# Substitutions in a minibinder against magnesium-dependent phosphatase-1

Target, magnesium-dependent phosphatase-1 from Petrosaviidae (possibly one domain): MAARPATDGEGVDASVPWWRRKRPRLLPPPPPEADAEQVKAEALALMAAHPVLPRLVVFDLDHTLWPFQCDRLPKDEPPYLYPQARGILKALKDRGIEMAIASRASRKKGVAKAFLEKLGIHFMFGAQEIFYTWSPKNVHFQSIHRKTGVPFKSMLFFDDEARNIIATRKLGVSCVLVDTGITLEKLRTGLSNYANRSASPNAEPAGGRSAEITWYLDVATG

Starting minibinder, 86 residues: MSEDDLEAILNLAGMIEHFDDVIEDGDDDPKIKEYLKKAIVLLEKLVKAVFAGDKKEVEKLKKKFKELKKEVKKNLGDNEYFKNIV

This is the structural model for those sequences.
């Protein structure tokens, strides 16, 4: 099960359907960031252990790099990242792997860009596809492909929403569903999935759905 | 329920959540918020129709949603929340 249970037993309202449940609007301040240089070293070691690496890594923002919905916050709010995010981004940059953003945050409001700048990470991303759509991120990925020239099969994508994962896998992108943001363990999973898929480029997913998709099917049928 | 139905429900649920967020914290234009409330009503009905396997109701509700999109464009012009309706 890739995501937390639908209920925890505290403040549970069983009358709310699973499709109406939302993440909390405001979260308590997170623990401090992990040591970015230590995380960077570990991420570099993970990449060194995989002879086949993606050409481009694409990140969602909300609940992937940072633990909030940026459009629900004032533009002058001091932002913060998930504990391991900065170290991982530094490692990818150091290894020369291109990075891009695929986010449905509002371009008009400009909060996402402001947070990326305040965090000092805006420069790390080449294609920065930040705009609202109703659909999953197909349009974002078409734009990233057009701007970078990187084939979908050479991309690795991290996102916290299953609908985006399902849609972008159909394009041929290697995807990982995150649940507590980007971590070294999710990076390991992504690199491994990418390498395994590259070894069998024409293979359909083995006989069934990925564990991430199976989790959502179980919830939907409950 | 088919895998396509689950995918549709997940997309509809995400749209509902986003519109709730905008109504609560986003654009203060009362006209936009009113249209978003109408959209949520239709989206919730769509989720229920997909769960029930009621294909006729799904098509009826899709038509109502397209009409809402046209009304928004006519009265308010292009709006980012109604620009790329599934």
């Amino acid at each position: 099960m890739a995501a937390r249970p639908a209920t925890d037993g505290e403040g549970v309202d069983a009358s709310v359907p699973w499709w109406r449940r939302k993440r909390p609007r405001l979260l308590p301040p997170p623990p401090p960031e992990a040591d970015a240089e230590q995380v960077k070293a570990e991420a570099l070691a993970l990449m060194a252990a995989h002879p086949v690496l993606p050409r481009l890594v694409v990140f969602d923002l909300d609940h992937t790099l940072w633990p909030f919905q940026c459009d629900r916050l004032p533009k002058d709010e001091p932002p913060y990242l998930y504990p391991q995010a900065r170290g991982i981004l530094k490692a990818l940059k150091d290894r020369g792997i291109e990075m891009a953003i695929a986010s449905r945050a509002s371009r008009k409001k400009g909060v996402a860009k402001a947070f990326l700048e305040k965090l000092g990470i805006h420069f790390m991303f080449g294609a920065q596809e930040i705009f609202y759509t109703w659909s999953p991120k197909n349009v974002h990925f078409q734009s990233i492909h057009r701007k970078t020239g990187v084939p979908f099969k050479s991309m690795l994508f991290f996102d916290d929403e299953a609908r985006n994962i399902i849609a972008t896998r159909k394009l041929g992108v290697s995807c990982v569903l995150v649940d507590t943001g980007i971590t070294l363990e999710k990076l390991r999973t992504g690199l491994s999935n990418y390498a395994n898929r590259s070894a069998s480029p024409n293979a359909e997913p083995a006989g069934g759905r990925s564990a991430e998709i199976t989790w959502y099917l179980d919830v939907a049928t409950g | 329920m088919s895998e396509d139905d689950l995918e549709a429900i997940l997309n509809l649920a995400g749209m509902i959540e986003h519109f709730d967020d905008v109504i609560e914290d986003g654009d203060d234009d009362p006209k936009i918020k009113e249209y978003l409330k109408k959209a949520i009503v239709l989206l919730e009905k769509l989720v229920k129709a997909v769960f029930a396997g009621d294909k006729k109701e799904v098509e009826k509700l899709k038509k109502k949603f397209k009409e809402l999109k046209k009304e928004v464009k006519k009265n308010l012009g292009d709006n980012e929340y109604f620009k790329n309706i599934v």

The site on the target combined a hydrophobic patch (Trp18, Trp19, Tyr216, Leu217, Ala220), an aromatic loop (Tyr132, Trp134) and many basic residues, including Arg20, Arg25, Arg72 and Arg163. The binder met it mainly through helix 1, supported by helix 2 and the C-terminal loop. All structures and binding outcomes here were computed, not measured. Below, residues belong to the binder unless assigned to the target.

## 1. Leu6Ala + Leu10Ile

In helix 1, Leu6 rested on target Tyr216, Leu217 and Ala220, and Leu10 on target Trp18 and Tyr216. This design was a poorer predicted binder than the start. It had no reliable pose, but less complete coverage of the hydrophobic patch is a possible cause.

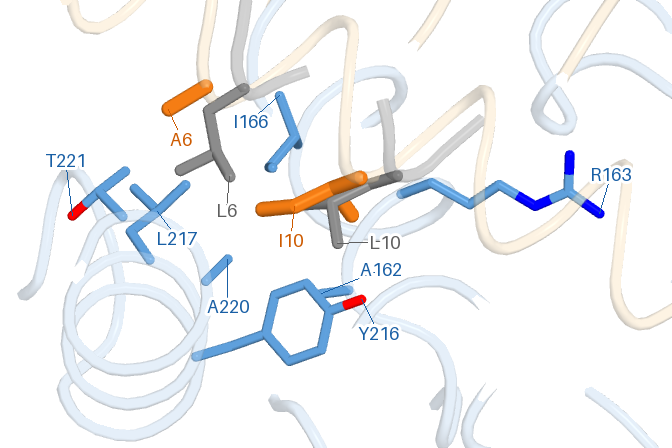
Leu6Ala + Leu10Ile near target Tyr216 and Leu217, with old side chains gray, new ones orange and target residues blue. Dashes in these pictures mark polar contacts in a single prediction; the discussion ignores those that don't recur across predictions.

## 2. Leu6Val + Met15Phe + Gly26Asp

Along helix 1, Leu6 touched the hydrophobic patch, Met15 lay against target Trp134, and Gly26 had no lasting contact. Computed binding went down relative to the start. Phe15 still met target Trp134 and Asp26 stayed free, but Val6 reached only target Leu217, and Asn11 lost a hydrogen bond to target Arg163. Either loss may have mattered.

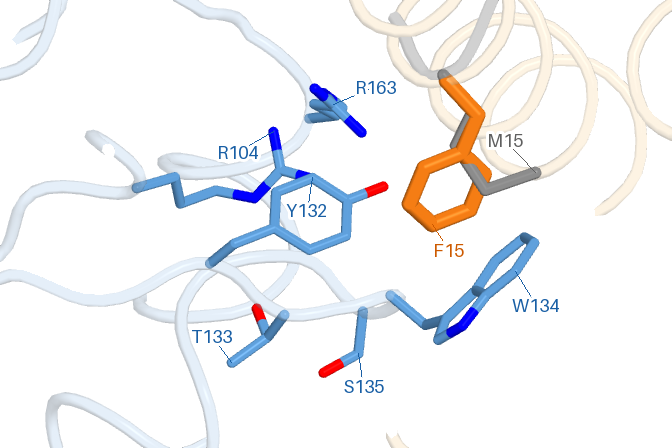
Met15Phe beside target Tyr132 and Trp134.

## 3. Asn11Gln + Asn84Tyr

Asn11 in helix 1 touched target Pro136 and hydrogen-bonded to target Arg163, while loop residue Asn84 grazed target Trp134. The pair was predicted to impair binding. Gln11 bonded to the backbone of target Arg163, and Tyr84 met target Phe131 and Thr133. The longer amide's altered hydrogen bonding may have outweighed the added packing.

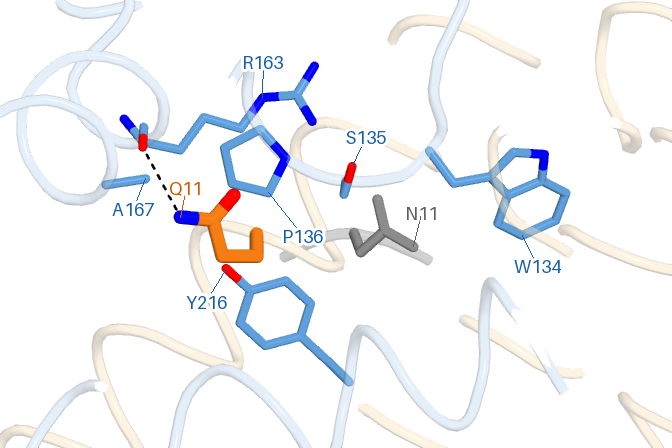
Asn11Gln near target Pro136 and Arg163.

## 4. Glu17Ser + Asp20Met + Tyr81Asn

In helix 1, Glu17 touched target Lys22 and Asp20 formed a salt bridge with target Arg20. Loop residue Tyr81 leaned on target Tyr132. Computed binding fell far below that of the start. No dependable pose emerged, though giving up both a charge pair and an aromatic contact was plausibly costly.

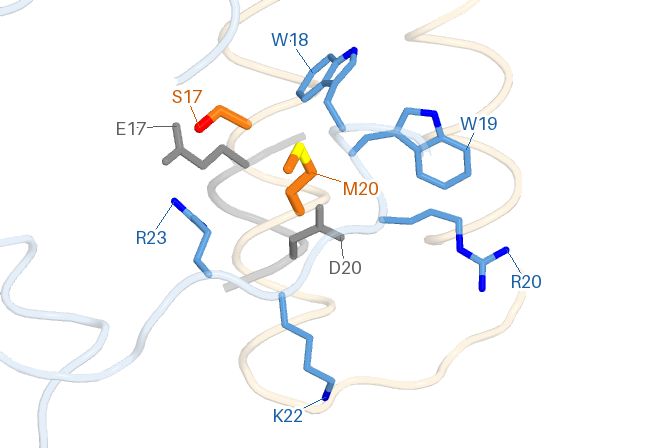
Glu17Ser + Asp20Met near target Arg20 and Lys22.

## 5. Asp20Gly + Asp21Ala + Ile85Met

Asp20 paired with target Arg20, Asp21 with target Lys22 and Arg72, and loop residue Ile85 touched target Trp134. These substitutions were expected to reduce affinity. The pose was uncertain, but neither glycine nor alanine can form a salt bridge, and glycine may also have loosened the helix.

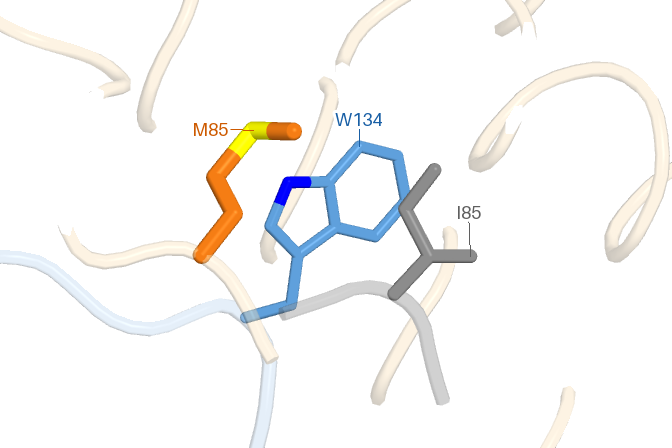
Ile85Met beside target Trp134, overlaid on the earlier pose.

## 6. Leu10Thr + Asp25Glu

Leu10 sat against target Trp18 and Tyr216, while Asp25, late in helix 1, paired with target Arg25 and Arg72. The result was a much poorer predicted binder that could not be placed reliably. Since glutamate keeps the charge, a small polar threonine facing aromatic rings is the likelier cause, though neither change was tested alone.

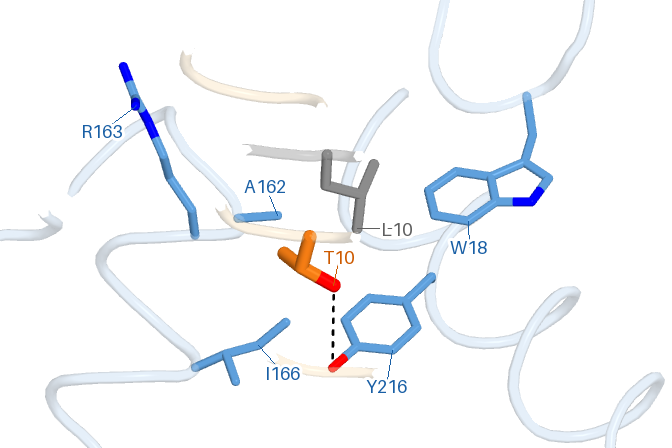
Leu10Thr near target Trp18 and Tyr216.

## 7. Met15Ile + His18Leu + Ile40Arg

Met15 and His18 contacted target Trp134 and Tyr132, respectively, and Ile40 in helix 2 brushed target Arg20. Computed binding dropped sharply, leaving no trustworthy pose. The fit against the aromatic loop may have suffered, or Arg40 may have been repelled by the basic surface.

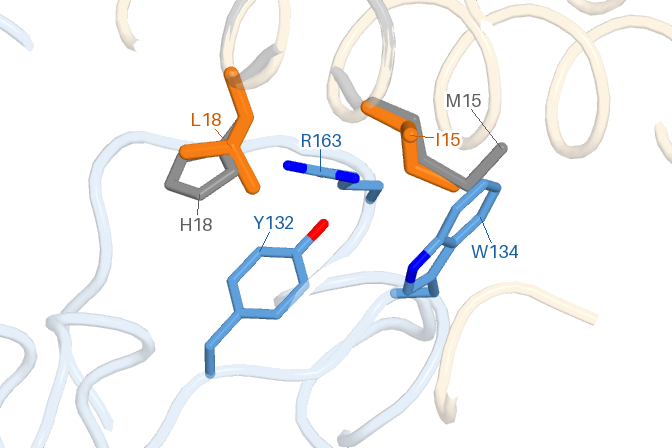
Met15Ile + His18Leu near target Tyr132 and Trp134, overlaid on the earlier pose.

## 8. Asp20Pro + Tyr81Gln

Asp20 held target Arg20, while Tyr81 touched target Tyr132 and made a backbone hydrogen bond with target Trp134. The pair was predicted to impair binding severely, so the start remained the best design so far. New contacts were uncertain, but proline probably distorted helix 1 besides removing a charge.

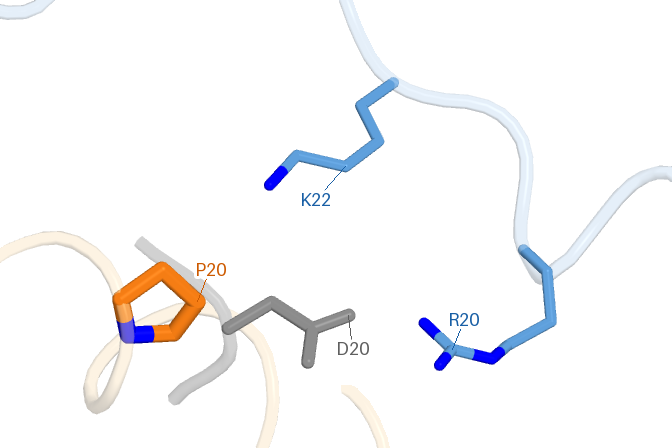
Asp20Pro near target Arg20 and Lys22, overlaid on the earlier pose.

## 9. Glu17Met + Phe19Met

Glu17 lay against target Lys22, and Phe19, also in helix 1, against target Trp134. Computed binding went up, making this the best design so far. In a shifted pose, Met17 reached target Met1 and Trp19, while Met19 had no steady partner. Glu3 and Asp4 gained salt bridges to target Arg169 and Lys170. The new hydrophobic packing or the repositioning could explain the gain.

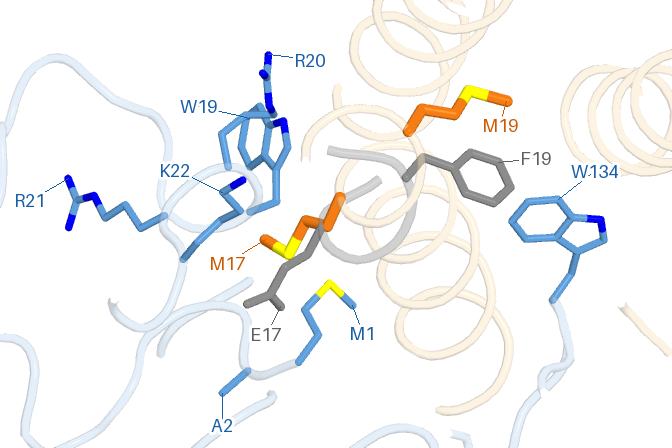
Glu17Met + Phe19Met near target Trp19, Lys22 and Trp134.

## 10. Asp27Ser + Phe51Lys

In design 9, loop residue Asp27 had no stable contact, and Phe51 in helix 2 rested on target Ala220 and Thr221. Replacing them was expected to reduce affinity. Ser27 stayed free, and Lys51 hydrogen-bonded to the backbone of target Thr221. That perhaps failed to offset lost packing on target Ala220 and the broken salt bridge from Glu3 to target Arg169.

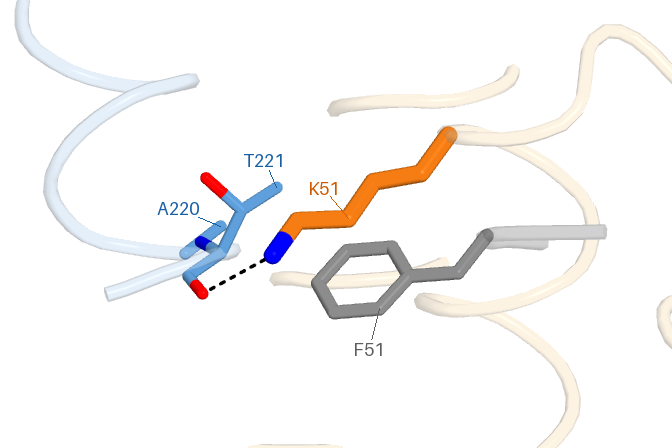
Phe51Lys beside target Ala220 and Thr221.

## 11. Met17Glu + Asp20Glu + Asn84Tyr

Met17 touched target Met1 and Trp19, Asp20 paired with target Arg20, and Asn84 skimmed target Tyr132. This was a poorer predicted binder than design 9. Glu20 bridged target Arg20 and Lys22, and Tyr84 met target Phe131, Thr133 and Val139. However, Glu17 returned to target Lys22 and the pose moved, shedding the salt bridges gained in design 9, which may explain the decline.

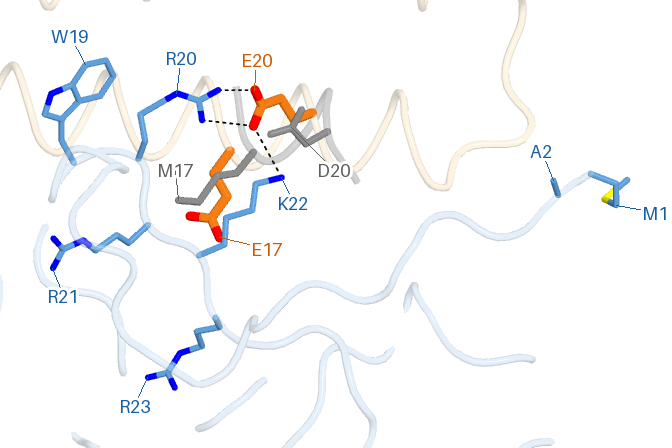
Met17Glu + Asp20Glu near target Trp19, Arg20 and Lys22.

## 12. Leu10Tyr + Ile85Trp

Leu10 nestled among target Trp18, Arg163 and Tyr216, and Ile85 lay along target Tyr132, Thr133 and Trp134. Computed binding went down steeply, with no convincing pose. The larger rings may have crowded spaces that were already filled.

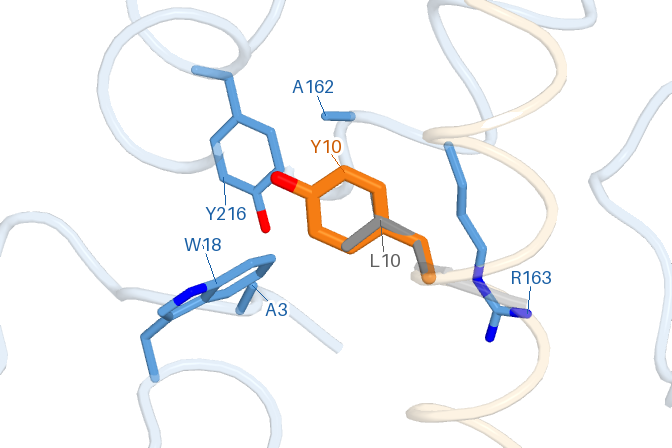
Leu10Tyr near target Trp18 and Tyr216, overlaid on the earlier pose.

## 13. Phe51Lys + Asn84Tyr + Ile85Leu

Phe51 touched target Ala220 and Thr221, while Ile85 and, marginally, Asn84 met the target's aromatic loop. The trio was predicted to improve binding over design 9 and was carried forward. The binder shifted, with Lys51 on target Thr221, Tyr84 on target Phe131, Thr133 and Val139, and Leu85 on target Trp134. Lys51 and Tyr84 had each appeared in poorer predicted binders, so any benefit from them probably depended on the accompanying substitutions.

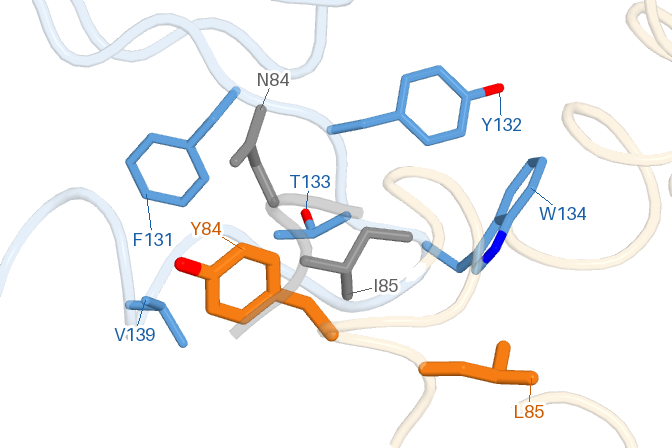
Asn84Tyr + Ile85Leu near target Phe131 and Trp134, with the old binder overlaid on the new pose.

## 14. Glu3Phe + Asn11Tyr + Asp27Gln

In design 13, Glu3 grazed target Arg209, Asn11 hydrogen-bonded to target Arg163, and Asp27 paired with target Arg25. The changes were expected to reduce affinity greatly. The pose moved, Phe3 and Gln27 found no steady partners, and Tyr11 kept only the contact with target Pro136. Losing polar links to the arginines probably contributed.

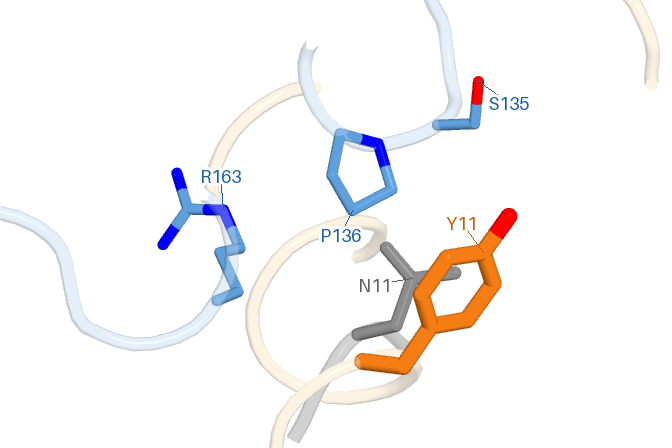
Asn11Tyr near target Pro136 and Arg163.

## 15. Gly14Tyr + Asp25Tyr

Gly14 in helix 1 lay just within reach of target Arg163, and Asp25 bridged target Arg25 and Arg72. Computed binding fell heavily, and the binder's placement was unclear. Tyr14 may have lacked room, and Tyr25 could not supply a negative charge.

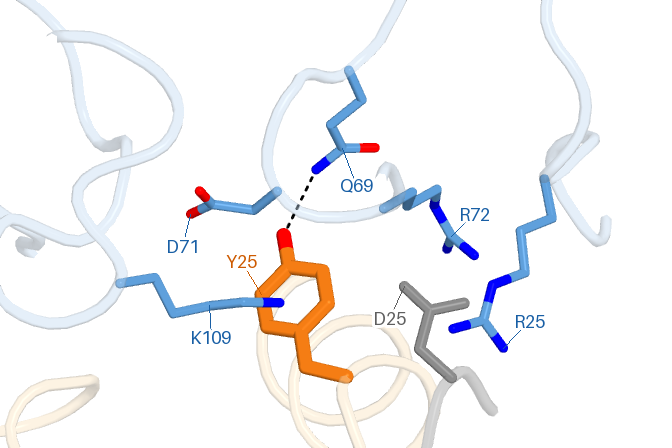
Asp25Tyr near target Arg25 and Arg72.

## 16. Leu6Ser + Asp27Ser

Leu6 now touched target Thr221, and Asp27 paired with target Arg25. This design was a far better predicted binder and became the best design so far. Ser6 met target Leu217, while Ser27 made no lasting contact. Asp25 and Gly26 gained backbone hydrogen bonds to target Lys109, and Val22 reached target Tyr132. Helix 1 may have seated better, although the serines' own contacts do not explain so large a gain.

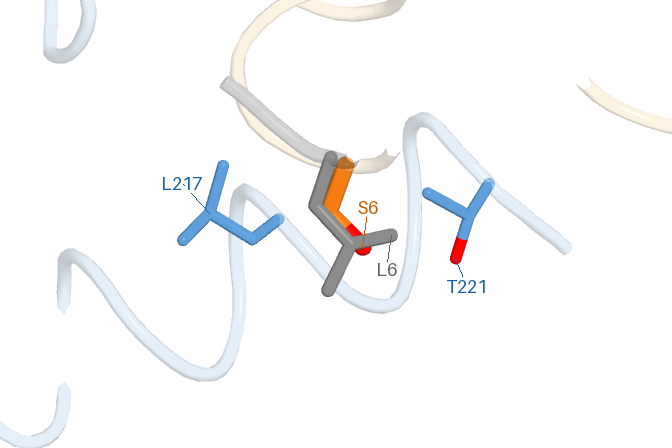
Leu6Ser near target Leu217 and Thr221.

## 17. Ser6Ala + Gly14Arg

Ser6 contacted target Leu217, and Gly14 lightly touched target Arg163. The pair was predicted to impair binding strongly relative to design 16. No reliable pose was found, but Arg14 may have brought both crowding and charge repulsion to target Arg163.

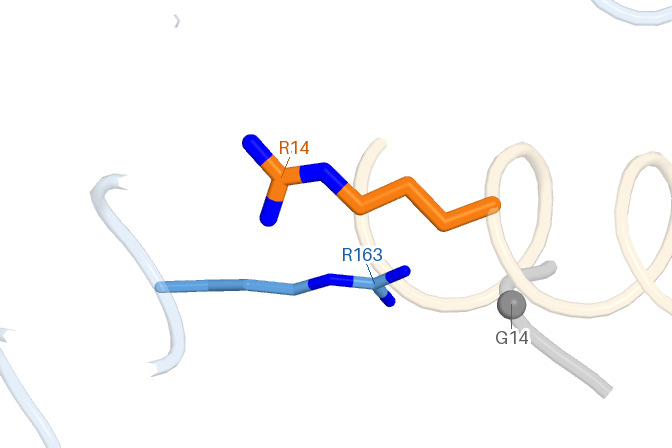
Gly14Arg beside target Arg163.

## What this target wants from a binder

Design 16 was the best overall and a far better predicted binder than the start. It carried Leu6Ser + Glu17Met + Phe19Met + Asp27Ser + Phe51Lys + Asn84Tyr + Ile85Leu, and its interface was modelled with confidence.

Final sequence: MSEDDSEAILNLAGMIMHMDDVIEDGSDDPKIKEYLKKAIVLLEKLVKAVKAGDKKEVEKLKKKFKELKKEVKKNLGDNEYFKYLV

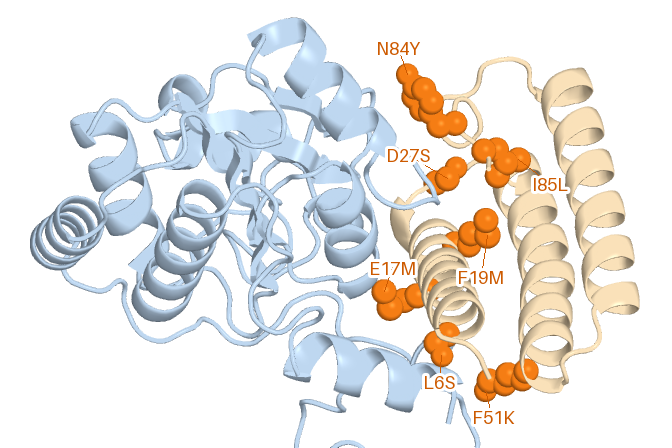
The final complex, with the target pale blue, the binder pale orange and side chains that differ from the start as orange spheres.

The predictions favor medium-sized hydrophobic side chains against the target's aromatic residues: Leu10 on target Trp18 and Tyr216, Met17 on target Trp18 and Trp19, and Met15 and Leu85 on target Trp134. Tyr81 and Tyr84 extend this packing along the target's aromatic loop. The predictions also favor acids at positions 20, 21 and 25, facing target Arg20, Arg23, Arg25 and Arg72, along with compact residues at Asn11 and Gly14. Serines at 6 and 27 were favored together, although other designs that shortened either side chain fared worse.

The predictions argue against bulk at 11 or 14, replacing Leu10 or Tyr81, removing those acids, and putting glycine or proline at 20. Because every design changed several residues at once, these preferences are inferences from combinations.